# Side-chain edits in a minibinder against a soluble P-type ATPase from Legionella

## The sequences and the site

Target, a soluble P-type ATPase from Legionella, or possibly one domain of it: MGHSMIKVNIPGFTDLTIHDVILDYNGTLAVDGLLITGVASELIELSKKVTIHVVTGDSLGTAKSELQGIPCNVLIVPPMEQGLAKQNYLQKLNAKETVSIGNGRNDQQVMKDSAVGILILGKEGTAVEALNAADIVVSNIFDAINLLQHPNRLLSTLRS

Starting design, a 78-residue minibinder: SRLEELKEKLKELLKFLVRFYGGRKSDEEIEEIVEEIEEVLESGSIEKIEEMIEKQYKDLMDFYYDEYQKEVKGERNQ

Modelled complex:
């Protein structure tokens, strides 16, 4: 039994088959360490189509505790240089079949190298370098997930 | 200073790796990692410290990816 995947043909960009999604925790899935209300059910539904990887510096296990019961891989990494961790993990995955979603801090290379880089403009601000590296900018995590769940929106946003 | 900042990053990384790899790598493998990082810290070389930080992040992600692959291949009754 194979996994579902997200497929779309985007004229002027590239044909996408998405197997993996790399996500930040704080500033993307969570506020003040707590998972944003409603995100858990969205991640469960998304996980039926892709493999979800959450990269976090939370060595105390708060992210892992909050994500318990959600089908995802949680990678606890050193809190410094989380962008470097994501870059290296992307290189192990198939970058051309991976979407990266983040809030822009130290994410510019991951956004450039992923098949699609989605930047969430949070209330905490976003580095300009991440804006330039991203393919799509949205205002919240729900809009980012909805792009993946509704590939016609990806088509409409990225087509030339 | 930049050298002091990088030394502190590598020291913090070492603390994380010893804790993380405990129970996941052999004591001998962990000791080799400790010795290698400490030698780089003693060198005082910004370039060597930067390279070691990058190497250790790559190795950590390799470790996570290998565990993920084992779970995908081996899992049926877990």
């Amino acid at each position: 039994m194979g996994h579902s995947m997200i497929k779309v043909n985007i004229p002027g960009f590239t044909d996408l088959t998405i197997h993996d999604v790399i996500l930040d925790y704080n500033g993307t899935l969570a506020v003040d360490g707590l998972l944003i209300t409603g995100v858990a059910s969205e991640l469960i539904e998304l996980s039926k189509k892709v493999t979800i990887h959450v990269v976090t510096g939370d060595s105390l296990g708060t992210a892992k505790s909050e994500l318990q019961g959600i089908p995802c891989n949680v990678l606890i990494v050193p809190p410094m240089e989380q962008g470097l961790a994501k870059q290296n993990y992307l290189q192990k995955l198939n970058a051309k079949e991976t979407v990266s979603i983040g809030n822009g801090r130290n994410d510019q290379q991951v956004m450039k190298d992923s098949a699609v880089g989605i930047l969430i403009l949070g209330k905490e601000g976003t580095a300009v370098e991440a804006l330039n590296a991203a393919d799509i900018v949205v205002s919240n995590i729900f809009d980012a997930i909805n792009l993946l769940q509704h590939p016609n929106r990806l088509l409409s946003t990225l087509r030339s | 200073s930049r050298l002091e900042e990088l030394k502190e990053k590598l020291k913090e990384l070492l603390k994380f790796l010893v804790r993380f790899y405990g129970g996941r790598k052999s004591d001998e493998e962990i000791e080799e990692i400790v010795e290698e990082i400490e030698e780089v810290l003693e060198s005082g070389s910004i370039e060597k410290i930067e390279e070691m930080i990058e190497k250790q992040y790559k190795d950590l992600m390799d470790f996570y990816y290998d565990e993920y692959q084992k779970e995908v291949k081996g899992e049926r009754n877990q």

The site centres on a target strand and the loop that follows it, from Asn73 to Glu81. It also takes in a helix face from Leu84 to Lys92, the adjoining Leu93, and strand residues Thr51 and His53. Binder helix 1 meets the stretch from Ile76 to Glu81, while helix 3 spans the site.

All structures and effects described here are computed predictions, not measurements. Each variant is made from and compared with the current lead, initially the starting design.

## Aromatic side chains on the target loop and helix

Carrying Phe16 to Ile, the binder is predicted to bind far more weakly than the current lead. Phe16, on binder helix 1, lies against target Ile76, Val77 and Pro78. The variant cannot be placed reliably on the target, so its contacts are unknown. Isoleucine is also hydrophobic, which suggests that the ring's size or shape matters.

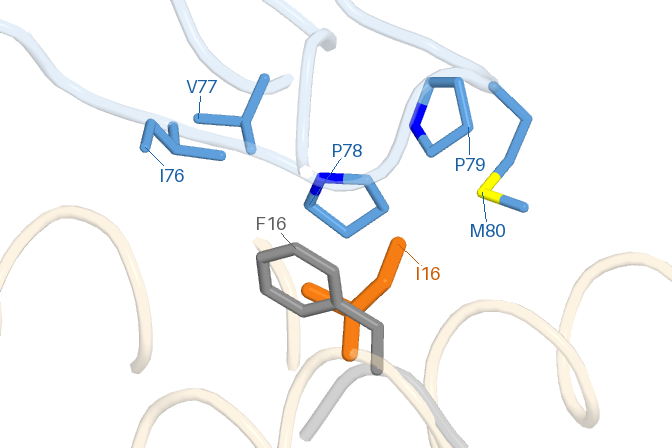
Phe16 to Ile, overlaid on the earlier design's pose, with the old side chain gray, the new one orange and target Ile76 through Met80 blue. Throughout, dashed lines are the polar contacts of just the one model drawn; a bond that most other predictions lack is treated as absent in the text.

Under Tyr65 to Asn, the predicted affinity moves downward. The tyrosine, on binder helix 3, covers target Tyr89, Lys92 and Leu93, whereas the short, polar asparagine reaches only Lys92. Binder Met61 also loses target Val77, and binder Arg24 nears the like-charged target Lys64. Binder Tyr68 gains contact with Leu93 and a hydrogen bond to target Asp20, apparently too little to compensate.

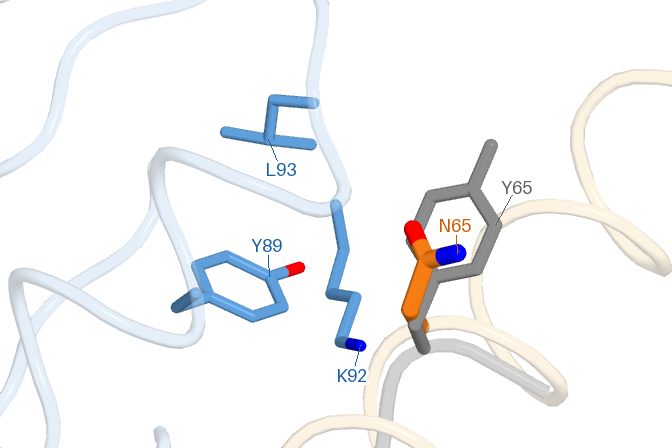
Tyr65 to Asn beside target Tyr89, Lys92 and Leu93.

It would seem that Tyr57 to Phe leaves the modelled affinity higher. Tyr57, on binder helix 3, sits against target Pro78, Glu81, Leu84 and Ala85 and hydrogen bonds to the Met80 backbone. Phenylalanine gives up that bond but keeps the packing and extends it to Met80, which binder Lys9 now touches too. The hydroxyl may cost more to bury than its bond returns. This variant becomes the current lead.

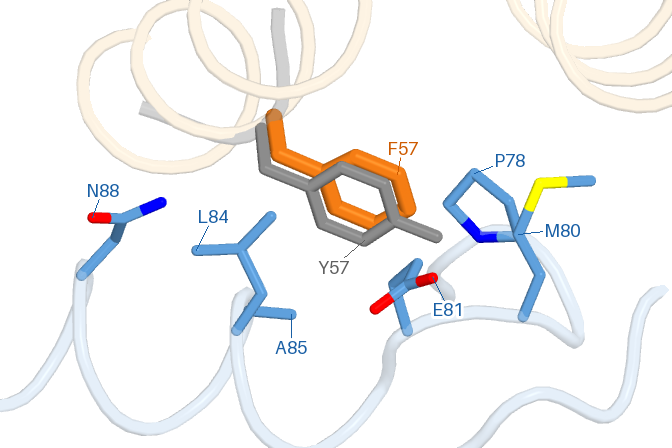
Tyr57 to Phe among target Pro78, Met80, Glu81, Leu84 and Ala85.

With Tyr65 to Asp, predicted binding is severely impaired relative to the new lead. Aspartate retains target Lys92 but loses Tyr89 and Leu93, and forms no salt bridge despite its charge. Binder Met61 again leaves target Val77, while binder Lys58 approaches the similarly positive Lys92. A carboxylate is probably a poor cover for this largely nonpolar patch.

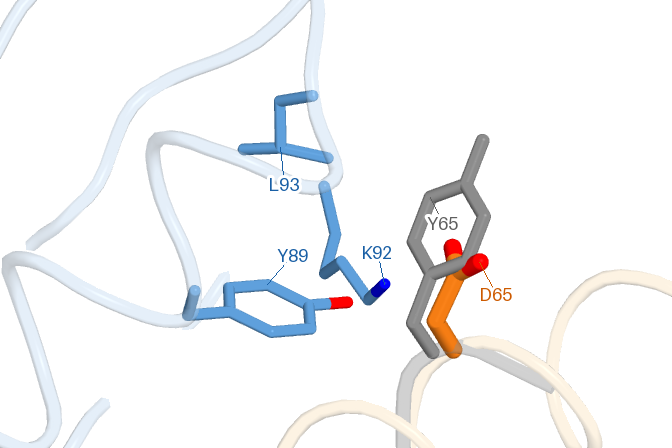
Tyr65 to Asp beside target Tyr89, Lys92 and Leu93.

## Around target Pro78 and Met80

Under Glu12 to Ile, the computed affinity hardly moves. In the current lead, Glu12 of binder helix 1 only grazes target Met80. Isoleucine rests more fully against the methionine, a chemically reasonable pairing that brings no evident gain, and the edit is not kept.

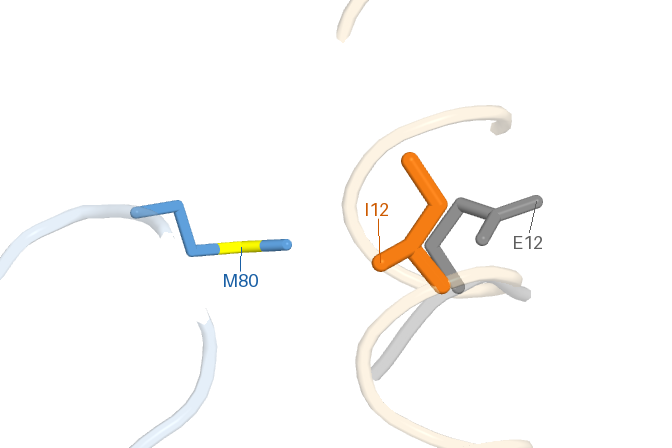
Glu12 to Ile next to target Met80.

Glu12 to Val appears to leave the predicted affinity about where it was. Valine likewise turns a glancing contact with target Met80 into nonpolar packing. Together, these variants suggest that covering Met80 from this position adds little, and the lead retains Glu12.

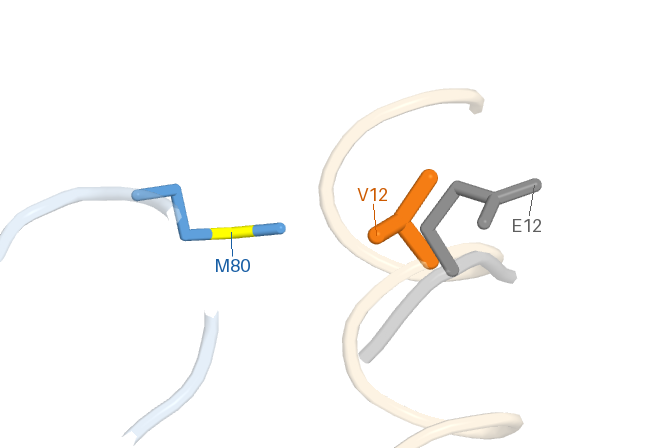
Glu12 to Val next to target Met80.

Carrying Leu60 to Gly, the binder is expected to be greatly impaired in binding. Leu60, on binder helix 3, rests on target Pro78, and the variant yields no dependable bound arrangement. Glycine both removes the side chain and tends to destabilize helices, so either effect could be responsible.

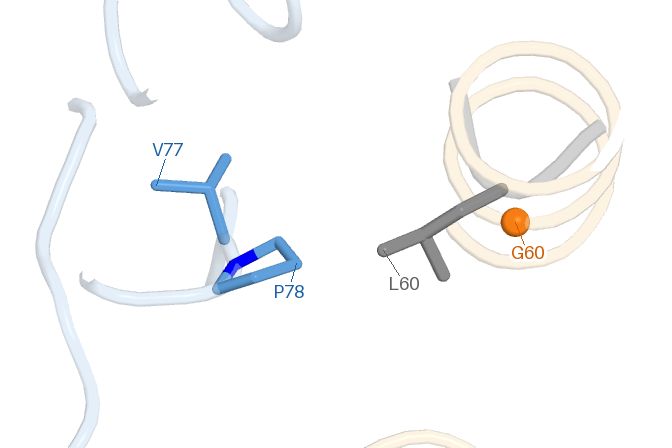
Leu60 to Gly near target Val77 and Pro78.

Under Leu13 to Met, the modelled affinity falls. On binder helix 1, methionine keeps the leucine's contact with target Pro78 and also reaches Met80, while binder Leu60 shifts from Pro78 to target Val77. The longer, more flexible side chain may disturb the fit around the proline by more than its added contact is worth.

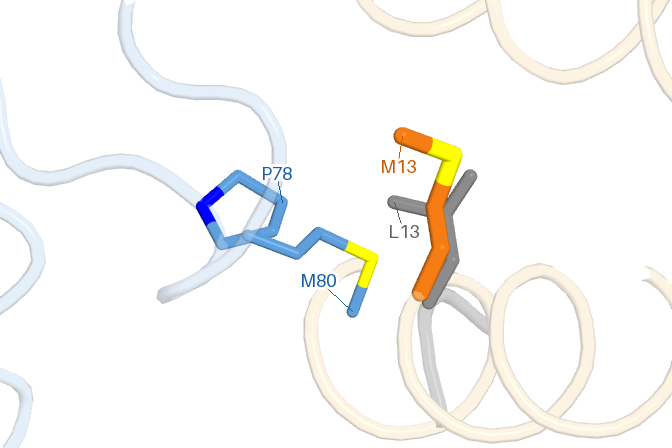
Leu13 to Met with target Pro78 and Met80.

## The target helix and the loop before it

It would seem that Asp62 to Ala leaves the predicted affinity essentially unchanged. Asp62, on binder helix 3, lies against target Lys92 and forms a salt bridge with it, whereas alanine only brushes the lysine. The ion pair probably contributes little, as is common where water competes for the charges. The lead keeps Asp62.

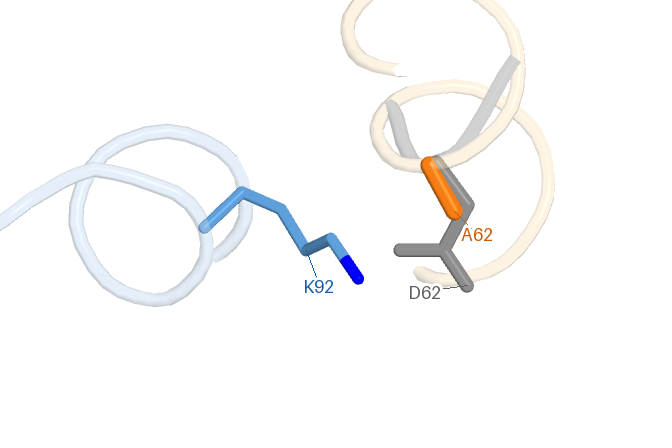
Asp62 to Ala opposite target Lys92.

With Phe16 to Gln, the binder is predicted to bind much less well than the current lead. Glutamine touches target Pro78 and Pro79 but gives up Ile76 and Val77. New contacts elsewhere, including binder Leu13 with target Met80 and binder Leu60 with Val77, do not make up for this. Both a polar and an aliphatic replacement fare badly, which points to a need for the broad, flat ring.

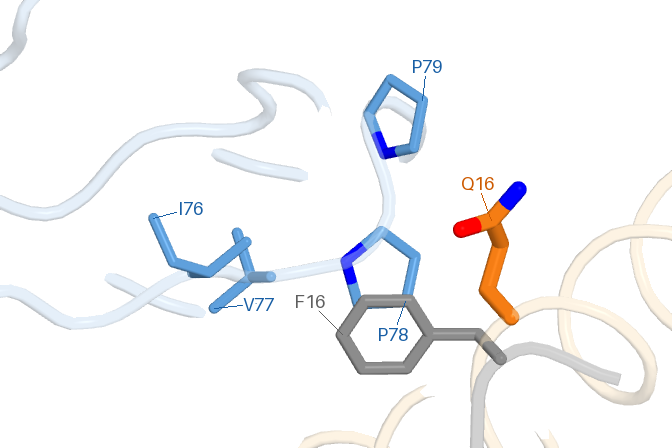
Phe16 to Gln against target Ile76, Val77, Pro78 and Pro79.

Under Tyr65 to Gln, the computed affinity drops sharply. Glutamine makes only marginal contact with target Tyr89 and Lys92 and none with Leu93. Although longer than asparagine, it seems unable to stand in for the aromatic surface.

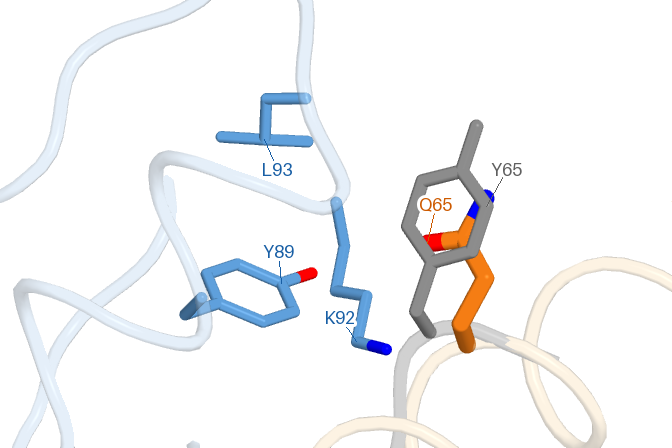
Tyr65 to Gln beside target Tyr89, Lys92 and Leu93.

Tyr65 to Ala appears to leave the predicted affinity lower. Alanine still meets target Tyr89 and Lys92 but misses Leu93, and the salt bridge from binder Asp62 is lost. Binder Tyr64 now contacts Tyr89, while binder Tyr68 reaches Leu93 and hydrogen bonds to target Asp20. The same Tyr68 contacts arise with asparagine, and may explain why these edits cost less than aspartate or glutamine.

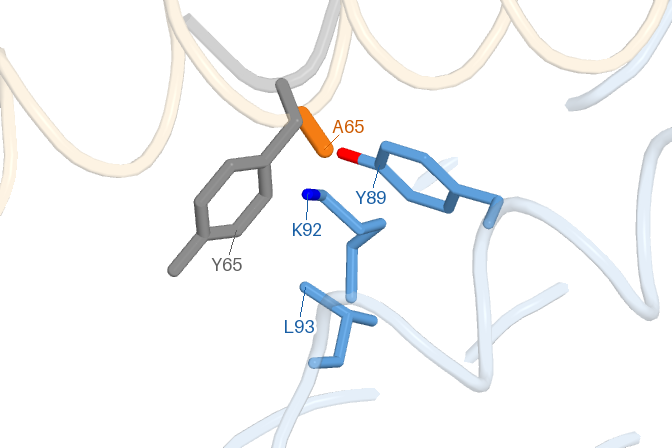
Tyr65 to Ala beside target Tyr89, Lys92 and Leu93.

Carrying Phe57 to Ile, the binder improves on the current lead in predicted binding. Isoleucine holds target Pro78, Glu81, Leu84 and Ala85 but releases Met80, which binder Leu13 picks up. Binder Glu54 and Lys58 also come to rest on target Leu84 and Asn88, respectively. The progression from tyrosine through phenylalanine to isoleucine suggests that a more compact nonpolar side chain lets the helices settle together. This variant becomes the current lead.

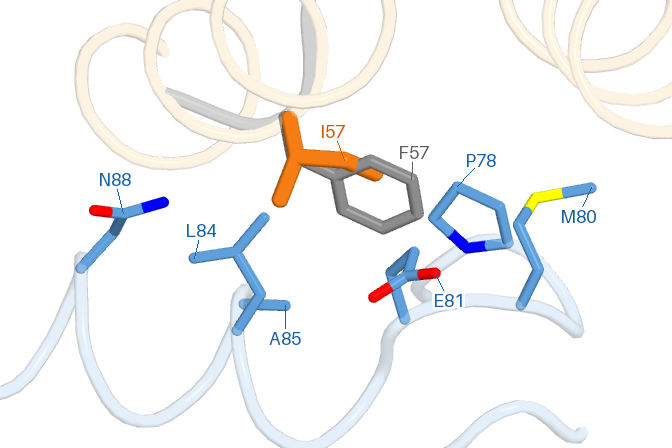
Phe57 to Ile among target Pro78, Met80, Glu81, Leu84, Ala85 and Asn88.

## The target strands and binder helix 2

Under Tyr68 to Trp, the modelled affinity stays about level. Tyr68, on binder helix 3, lies over target Thr51, His53 and Asn73 and hydrogen bonds to Thr51. Tryptophan preserves the packing without the bond, so either aromatic ring seems to serve. The lead retains Tyr68.

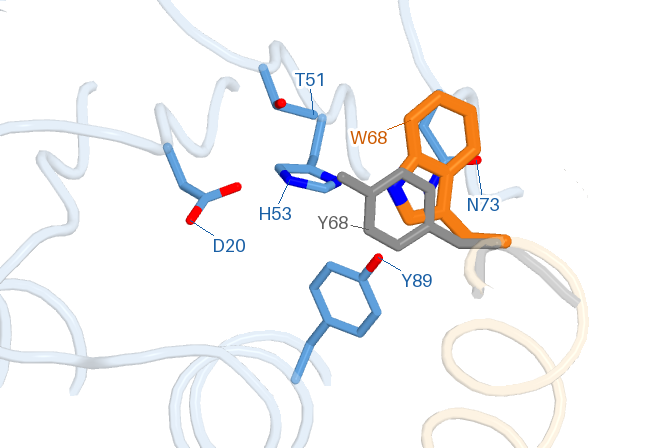
Tyr68 to Trp with target Asp20, Thr51, His53, Asn73 and Tyr89.

It would seem that Tyr64 to Met leaves the predicted affinity roughly where it was. Both side chains contact target Leu75 and Ile76 from binder helix 3, but only tyrosine hydrogen bonds to the Ile76 backbone. Nonpolar coverage of the strand may therefore be enough. The edit is not carried forward.

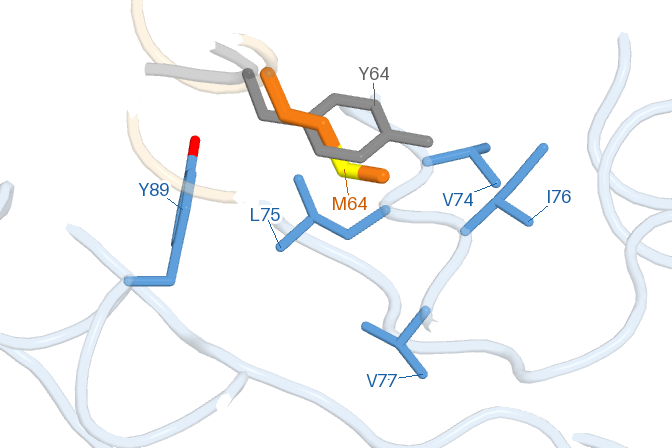
Tyr64 to Met along target Val74, Leu75, Ile76 and Val77.

Carrying Val40 to Ala, the binder is effectively unchanged in predicted binding. Position 40 lies on binder helix 2, where neither side chain makes lasting contact with the target, consistent with the neutral outcome. The lead keeps Val40.

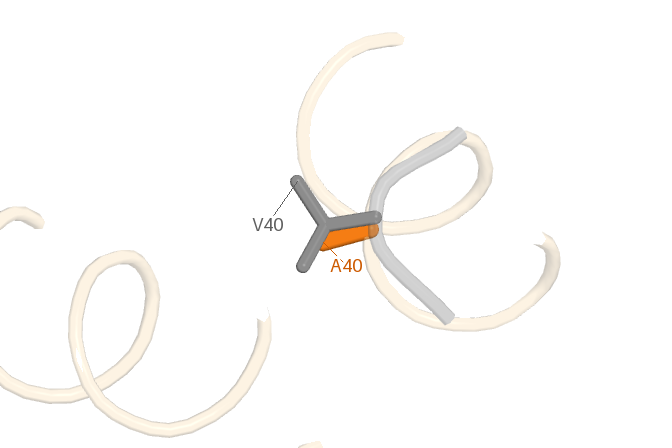
Val40 to Ala, with no target residue near enough to be drawn.

## What the target asks of a binder

The best design overall carries Ile57 in place of the original tyrosine, reached by way of phenylalanine: SRLEELKEKLKELLKFLVRFYGGRKSDEEIEEIVEEIEEVLESGSIEKIEEMIEKQIKDLMDFYYDEYQKEVKGERNQ

It is predicted to bind far better than the starting design, and its interface is modelled with confidence.

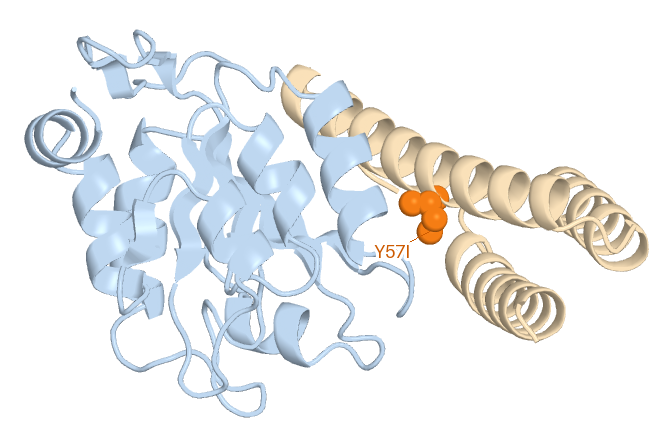
The final complex, with the target pale blue, the binder pale orange and the altered side chain, Ile57, as orange spheres.

The predictions favor a closely fitted nonpolar surface around target Pro78, supplied by binder positions 13, 16, 57 and 60. They prefer the phenylalanine ring at 16, leucine at 13 and 60, and a compact hydrophobic residue at 57, where isoleucine outperforms both aromatics tried. They also favor tyrosine at 65, spanning target Tyr89, Lys92 and Leu93. Binder Met61 bridges these patches, and binder Lys9 forms a salt bridge with target Glu81, but neither is tested by an edit.

The polar contacts that are tested appear to matter less. The hydrogen bonds from binder positions 57, 64 and 68 and the salt bridge from 62 can each be given up without predicted loss, and positions 12 and 40 tolerate the replacements tried. The changes to avoid, according to the predictions, are removing the ring at 16, placing small or polar nonaromatic residues at 65, introducing glycine at 60, and lengthening Leu13 to methionine.